Changing a nanobody against the CbiX protein

The target was the cobalamin (vitamin B12) biosynthesis protein CbiX from Clostridia, possibly a single domain of it: MKALLIIAHGSRVDDSAGVMERLASKLKGMGRYDLAEVAYVQFQQPGIGEAVARLVERGAKEIVAVPAFLFRGVHVTRDIPGELKVSKDAHPGVKIFLAEPIGYDERICEILAERAAGEVVEIS

The starting nanobody was: QVQLVESVGGLVQPGDSLRLSCAASGPTELIILMAWFRQVPGKEREFVSHILRSGGARYADSVEGRFTISRDSAKRTVYLQMNTLAPEDTAAYYCAAISYDPESKNEFDVTTSWGQGTLVTVSS

Modelled complex:
């Protein structure tokens, strides 16, 4: 059984959980993964360790982790690989893979252009 | 080549507290995070807690609220304060350090260094 783990930064103050759950649900519905979960680096639950444990409990044998980050910062280069290693050490029978973050993509450019052309608020 | 030296464990009574420490030496600048695992003979090694360089901490459900991980970053020492100990907490406790692998060409490659383990026995 193959699982997708989407890793987000987390937030103290906004409802990013709704956005991330919608993304995971859509990706699962595309039929490439049997399971999908969201994890947060900080400020929200579940963390990476808890999310991996949930996937393993549900029968995952392979987990592909994807950082939902536009670029490589400290979390992508340090914290995420480290926490995934803790999970591998806790579940040695499970294969864990780390994908590249979102990075640059022309589809992101299209989204930004649509937002810029849409409804805006002037900063006074 | 990170090396870990763990404190001596002990034999305690149910309800007692005990504090473990683990001091890191060698190329400690490569350490991403430090963690505690435990193992009961004949069972798989179990995650207990970890702490990031930022100070963010995570716990296994079985110890949350009773155990606290902390660190003294000046000395590269991690601590595990274990309160309200119960017989099910009896195990060999292992300190771990997750670090970058300096010999890997892939900057995502990480490795685990393990302490020798220290026995904590909670009488039944």
């Amino acid at each position: 059984m193959k699982a997708l783990l989407i890793i987000a930064h987390g937030s103290r103050v906004d409802d990013s959980a709704g956005v991330m759950e919608r993304l995971a649900s859509k990706l699962k519905g595309m039929g490439r993964y049997d399971l999908a979960e969201v994890a947060y680096v900080q400020f929200q639950q579940p963390g990476i360790g808890e999310a991996v444990a949930r996937l393993v409990e549900r029968g995952a044998k392979e987990i592909v982790a994807v950082p939902a980050f536009l670029f490589r910062g400290v979390h992508v280069t340090r914290d995420i690989p480290g926490e995934l290693k803790v999970s591998k050490d806790a579940h040695p029978g499970v294969k864990i893979f780390l994908a590249e973050p979102i990075g640059y993509d022309e589809r992101i450019c299209e989204i930004l252009a649509e937002r810029a052309a849409g409804e805006v608020v002037e900063i006074s | 080549q990170v090396q870990l030296v763990e404190s001596v464990g002990g034999l305690v009574q149910p309800g007692d507290s005990l504090r473990l420490s683990c001091a890191a030496s060698g190329p400690t600048e490569l350490i991403i995070l430090m963690a505690w695992f435990r193992q009961v003979p004949g069972k798989e090694r179990e995650f207990v807690s970890h702490i990031l360089r930022s100070g963010g901490a995570r716990y296994a459900d079985s110890v949350e609220g009773r155990f606290t991980i902390s660190r003294d970053s000046a000395k590269r020492t991690v601590y595990l304060q274990m309160n309200t100990l119960a017989p099910e907490d009896t195990a060999a406790y292992y300190c771990a350090a997750i670090s970058y692998d300096p010999e890997s060409k892939n900057e995502f490659d990480v490795t685990t260094s393990w302490g020798q383990g220290t026995l904590v026995t909670v009488s039944s």

The site centered on the target's helical stretch from His75 to Ala90, where charged side chains surround Pro81, Gly82 and Val86, and extended to neighboring residues such as Gln42, Arg72 and Leu98. Numbering runs sequentially along each chain, not by an antibody scheme. All structures and binding effects here were computed, not measured.

Round 1 swapped the binder's arginine 53 to glutamate and glycine 56 to arginine, both in CDR2. Set against the start, this variant was a stronger predicted binder. Arg53 had pressed against the target's Arg78, positive beside positive, whereas Glu53 only grazed it. Arg56 reached the target's Gln42 with a hydrogen bond where glycine had offered nothing. Less repulsion and the added contact could each have helped. Both swaps were carried forward.

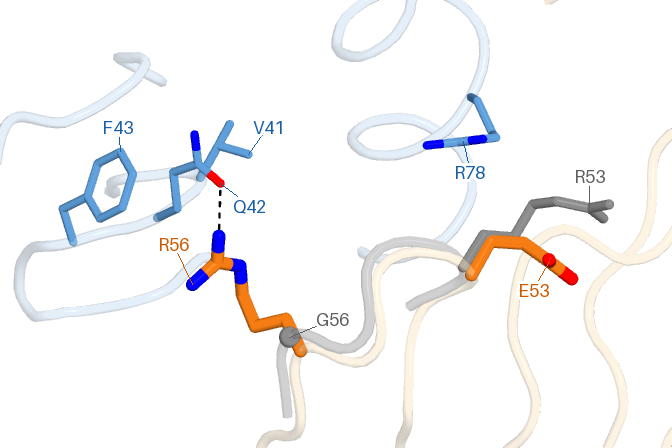
Glycine 56 to arginine and arginine 53 to glutamate near target Val41, Gln42, Phe43 and Arg78, with old side chains gray, new ones orange and target residues blue. These views use one predicted model apiece and draw its polar contacts as dashes; the text follows the consensus of the predictions, so the two can differ.

Round 2 swapped leucine 52 to asparagine in CDR2 and valine 110 to lysine in CDR3. The calculations indicated that the pair disfavored complex formation. Leu52 had rested against the target's Glu83, while Asn52 merely brushed Asp79. Lys110 added contact with the target's Pro81 but brought a positive charge beside Lys85. Either change may have outweighed the salt bridges that appeared elsewhere, and neither was kept.

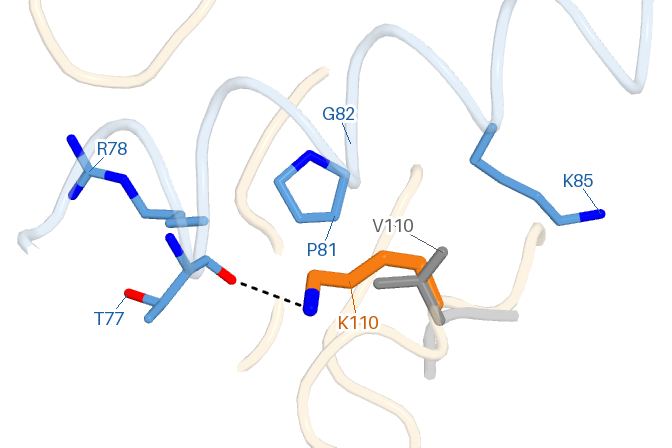
Valine 110 to lysine near target Pro81 and Lys85.

Round 3 swapped histidine 50 to phenylalanine in CDR2 and glutamate 107 to glutamine in CDR3. The predicted outcome was essentially unchanged affinity. Phe50 preserved contact with the target's Glu83 and added Val86, while uncharged Gln107 gave up a salt bridge to Arg72. A nonpolar gain may have offset an electrostatic loss. The best design so far stood.

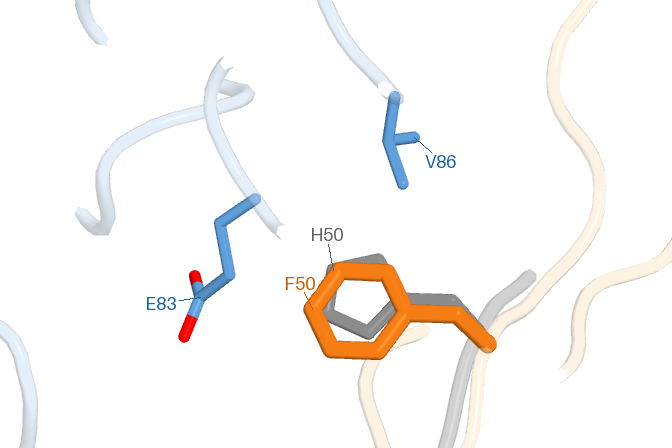
Histidine 50 to phenylalanine beside target Glu83 and Val86.

Round 4 swapped isoleucine 98 to valine and tyrosine 100 to proline, both in CDR3. Modelled affinity moved upward. Yet Val98 held only the target's Lys85, losing Val86, and Pro100 abandoned tyrosine's contact with Arg78. Elsewhere, the backbone of the binder's Ile31 gained a hydrogen bond to Arg78. Removing the ring may have opened that approach, or proline may have stiffened the loop. Both swaps were kept.

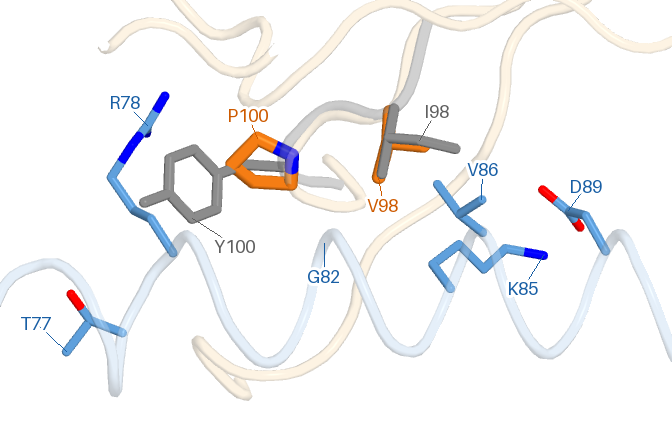
Isoleucine 98 to valine and tyrosine 100 to proline near target Arg78, Lys85 and Val86.

Round 5 swapped valine 98 to isoleucine and phenylalanine 108 to arginine in CDR3. Against the best design so far, this was a roughly equivalent predicted binder. Ile98 added the target's Gly82 and Val86. Arg108 retained contact with Leu98, lost Val76, and formed a salt bridge to Glu100 and a hydrogen bond to the Ala99 backbone. However, it approached the positive Arg72, which lost its bridge to the binder's Glu107. These effects perhaps cancelled, and neither swap was adopted.

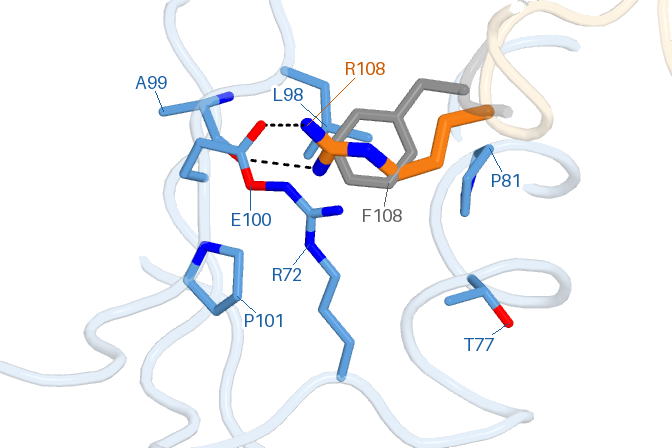
Phenylalanine 108 to arginine among target Arg72, Leu98, Ala99 and Glu100.

Round 6 swapped glutamate 53 to arginine and, in CDR3, threonine 112 to aspartate. By calculation, this disfavored complex formation. Thr112 had hydrogen bonded to the target's Asp89. Asp112 paired with Lys85 instead but set its negative charge beside Asp89, a plausible cost. Arg53 made no lasting contact, and the binder's Ile31 lost its bond to Arg78. The variant was dropped.

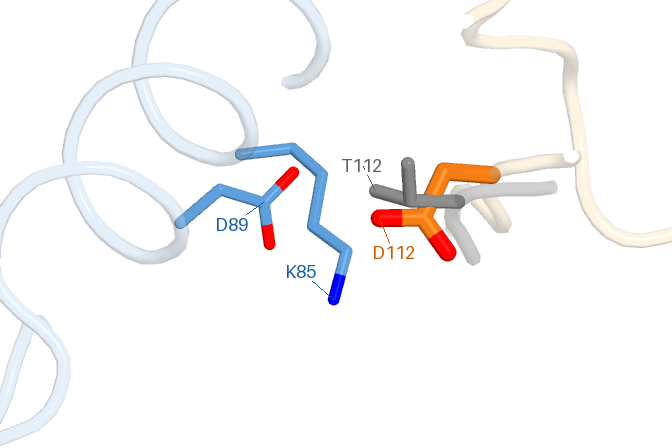
Threonine 112 to aspartate beside target Lys85 and Asp89.

Round 7 swapped leucine 30 to arginine in CDR1 and histidine 50 to glycine. A loss of affinity was predicted. Position 30 only skimmed the target's Arg78 before and after, but Gly50 had no side chain to replace histidine's contact with Glu83. Since phenylalanine had been tolerated there, the missing bulk seemed a likely contributor. Neither swap was kept.

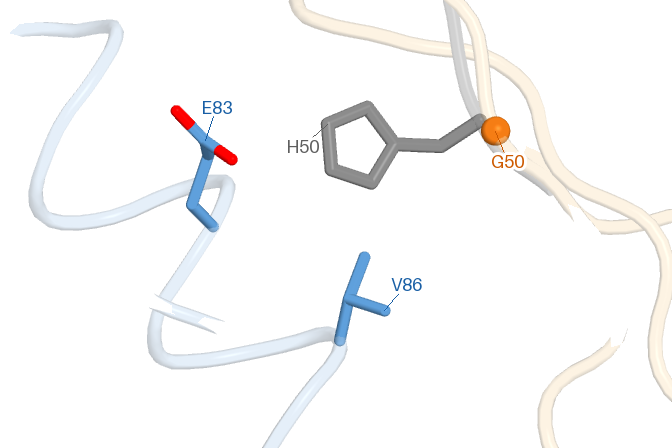
Histidine 50 to glycine near target Glu83 and Val86.

Round 8 swapped leucine 52 to glutamate and arginine 56 to leucine. Computed affinity fell sharply. Glu52 lay against the target's Asp79 and Glu83 as leucine had, but now placed acid against acids. Leu56 lost arginine's hydrogen bond to Gln42 and salt bridge to Asp79. Together they probably turned attraction to this acidic patch into repulsion, and both were discarded.

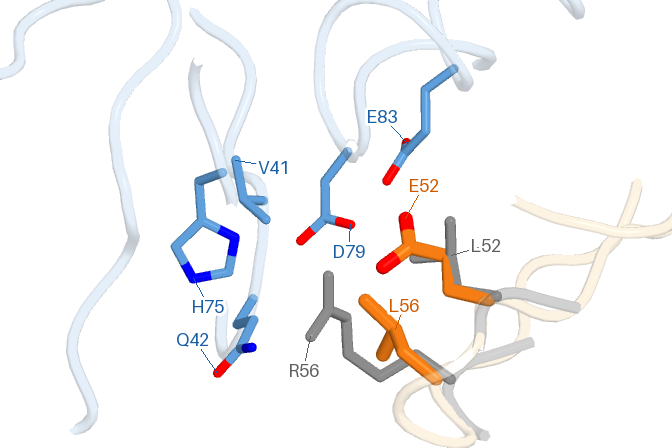
Arginine 56 to leucine and leucine 52 to glutamate near target Gln42, Asp79 and Glu83.

Round 9 swapped valine 98 to isoleucine and phenylalanine 108 to tyrosine. The variant was predicted to bind about as well as the best design so far. Tyr108 met the target's Val76 and Leu98 just as phenylalanine had, its hydroxyl adding no hydrogen bond. Ile98 again touched more of the helix without evident benefit, while the binder's Arg56 lost its bridge to Asp79. Nothing was carried forward.

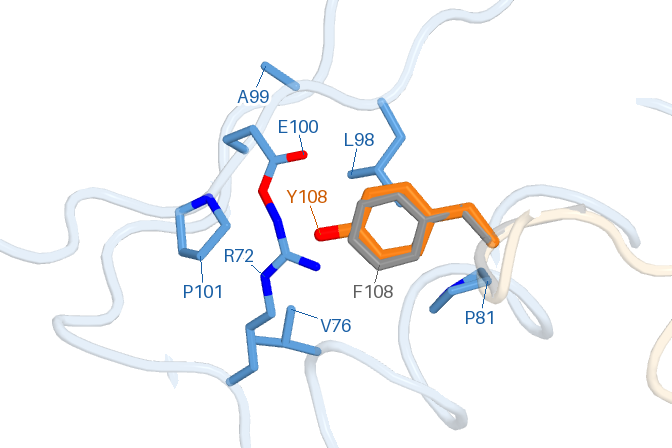
Phenylalanine 108 to tyrosine near target Val76 and Leu98.

Round 10 swapped leucine 33 to asparagine in CDR1 and valine 110 to tyrosine. The calculations had this pair strongly disfavoring the complex. Leu33 had covered the target's Gly82, Glu83 and Val86, but the polar Asn33 scarcely reached Gly82. Tyr110 gained hydrogen bonds to the Thr77 and Arg78 backbone, while the binder's Ile31 and Ile32 let go of Arg78. Lost nonpolar cover, or crowding by tyrosine, could explain the drop. Both swaps were dropped.

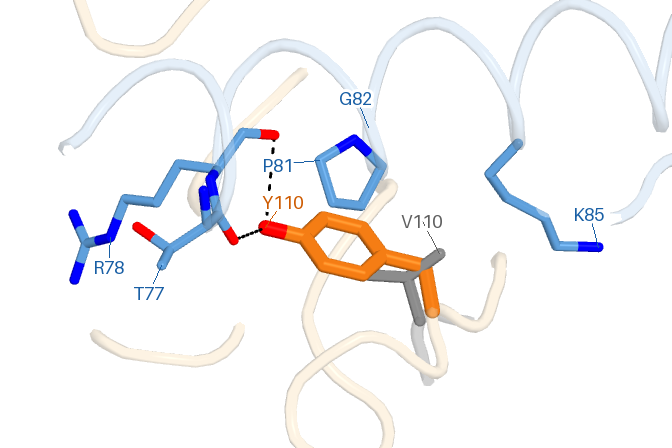
Valine 110 to tyrosine near target Thr77, Arg78, Pro81 and Lys85.

Round 11 swapped isoleucine 31 to leucine and leucine 33 to arginine, both in CDR1. The predicted outcome was a large loss of affinity. The nanobody could not be placed reliably, so new contacts were unreadable. Ile31 had bonded to the target through its backbone, which leucine shares, so a long, charged side chain in Leu33's snug position seemed the likelier cause. The variant was set aside.

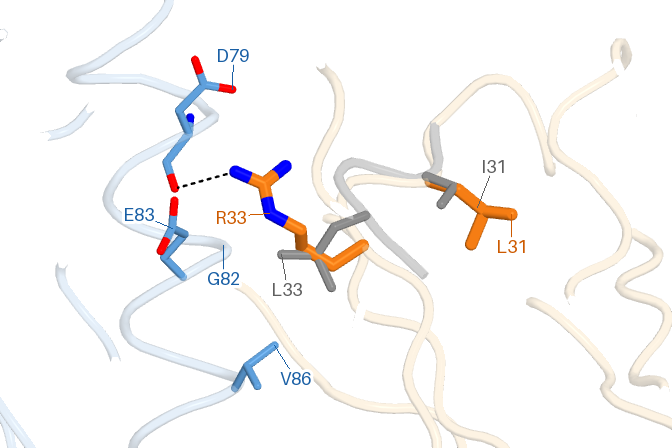
Leucine 33 to arginine and isoleucine 31 to leucine near target Gly82, Glu83 and Val86.

Round 12 swapped valine 98 to leucine and phenylalanine 108 to tryptophan. Modelled affinity moved downward. The binder's Leu98 added contact with the target's Val86, while Trp108 traded Val76 for Arg72 and Pro81. The larger ring may have fitted less well, though the contacts gave no clear explanation. Neither swap was kept.

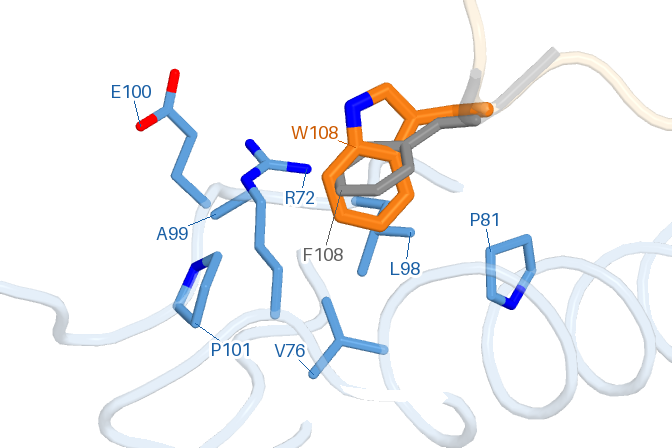
Phenylalanine 108 to tryptophan near target Arg72, Val76, Pro81 and Leu98.

Round 13 swapped alanine 57 to threonine in CDR2 and aspartate 109 to valine in CDR3. This variant was a stronger predicted binder than the best design so far. Neither position held the target before or after, so any effect was presumably indirect. Their neighbors shifted: the binder's Arg58 moved from the target's Gly47 to hydrogen bond with the Gly49 backbone, and the binder's Glu107 reached Thr77. The branched side chains may have reshaped their loops. Both were carried forward.

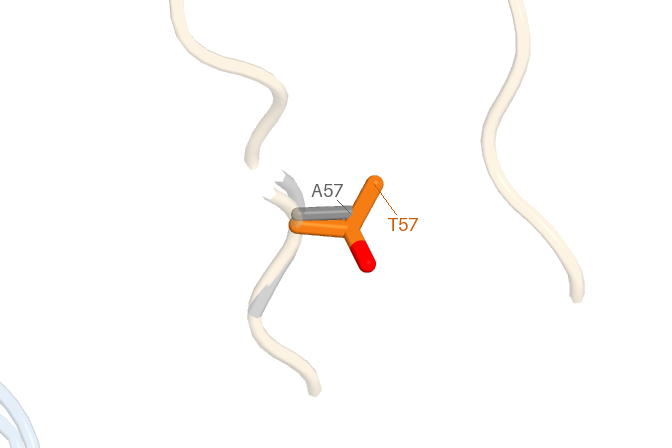
Alanine 57 to threonine, with no target residue close enough to draw.

Round 14 swapped phenylalanine 108 to tryptophan and threonine 112 to glutamine. The calculations indicated that complex formation was heavily disfavored. Trp108 spread across more of the target and bonded to the Ala99 backbone, but again left Val76. Gln112 kept threonine's hydrogen bond to Asp89 and lost the one to Lys85. These shifts did not readily explain so large a fall, and the pair was discarded.

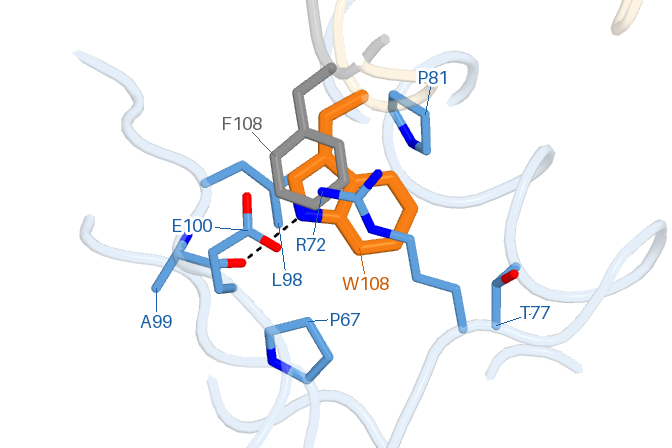
Phenylalanine 108 to tryptophan among target Arg72, Pro81, Leu98 and Ala99.

Round 15 swapped leucine 30 to phenylalanine and threonine 112 to isoleucine. The prediction was a loss of affinity. Phe30 lost the backbone hydrogen bond that Leu30 had by then formed with the target's Arg78. Ile112 still lay against Lys85 and Asp89 but, lacking a hydroxyl, bonded to neither. The missing hydrogen bonds probably mattered, and neither swap was adopted.

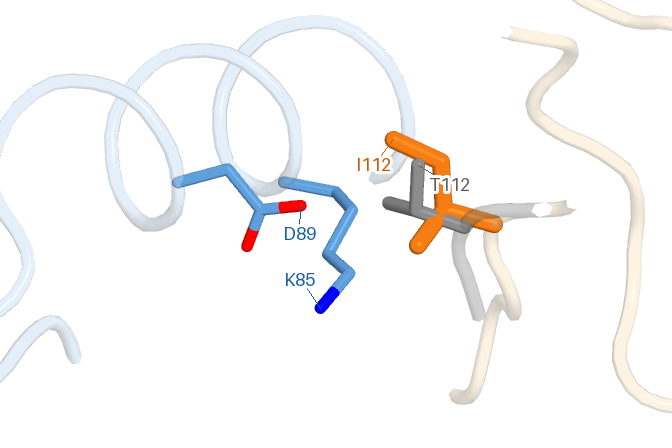
Threonine 112 to isoleucine beside target Lys85 and Asp89.

Round 16 swapped leucine 33 to glutamine and arginine 56 to asparagine. Computed affinity dropped steeply, and no trustworthy arrangement of the complex emerged. The swaps removed the leucine covering the target's Gly82, Glu83 and Val86 and the arginine bridging to Asp79, plausibly weakening both anchors at once. They were not kept.

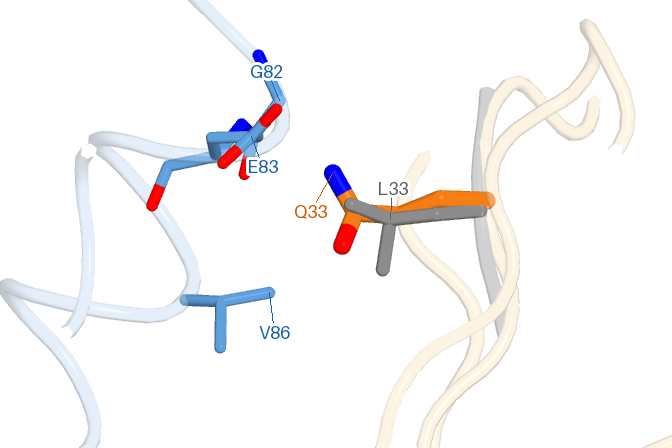
Leucine 33 to glutamine near target Gly82, Glu83 and Val86.

The best design overall came from round 13 and carried Glu53, Arg56, Thr57, Val98, Pro100 and Val109. It was predicted to bind far better than the start, with a confidently modelled interface. Its sequence was: QVQLVESVGGLVQPGDSLRLSCAASGPTELIILMAWFRQVPGKEREFVSHILESGRTRYADSVEGRFTISRDSAKRTVYLQMNTLAPEDTAAYYCAAVSPDPESKNEFVVTTSWGQGTLVTVSS

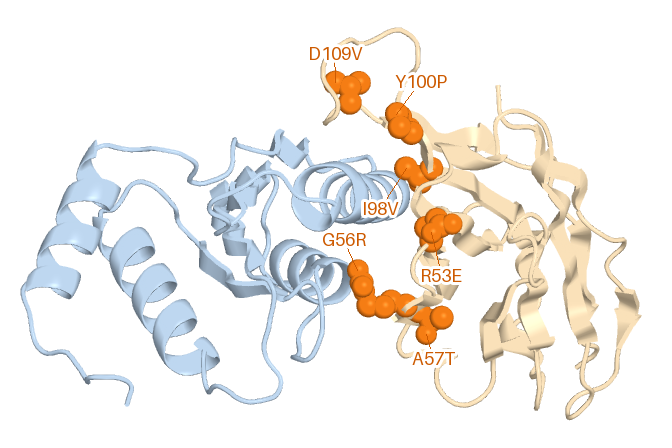
The final complex, target pale blue and binder pale orange, with side chains that differ from the start as orange spheres.

Because swaps came in pairs, each position's role remained an inference. The predictions favored nonpolar cover along the target helix, from the binder's Leu33, Phe37 and Phe47 around Val86 and from Val110 at Pro81. Every polar or charged replacement of Leu33 accompanied a large predicted loss. The target's acidic Asp79 and Glu83 suited a ring at binder position 50, leucine at 52 and arginine at 56. The binder's Arg58 and Glu107 supplied opposite charges for Glu50 and Arg72, while the CDR1 backbone held Arg78. The target's Lys85 and Asp89 suited the small, neutral hydroxyl of Thr112, and the patch at Val76 and Leu98 accepted phenylalanine or tyrosine at binder position 108. The predictions argued against acids at 52 or 112, arginine at 53, glycine at 50 and tryptophan at 108, and gave no reason to add bulk merely for more contact.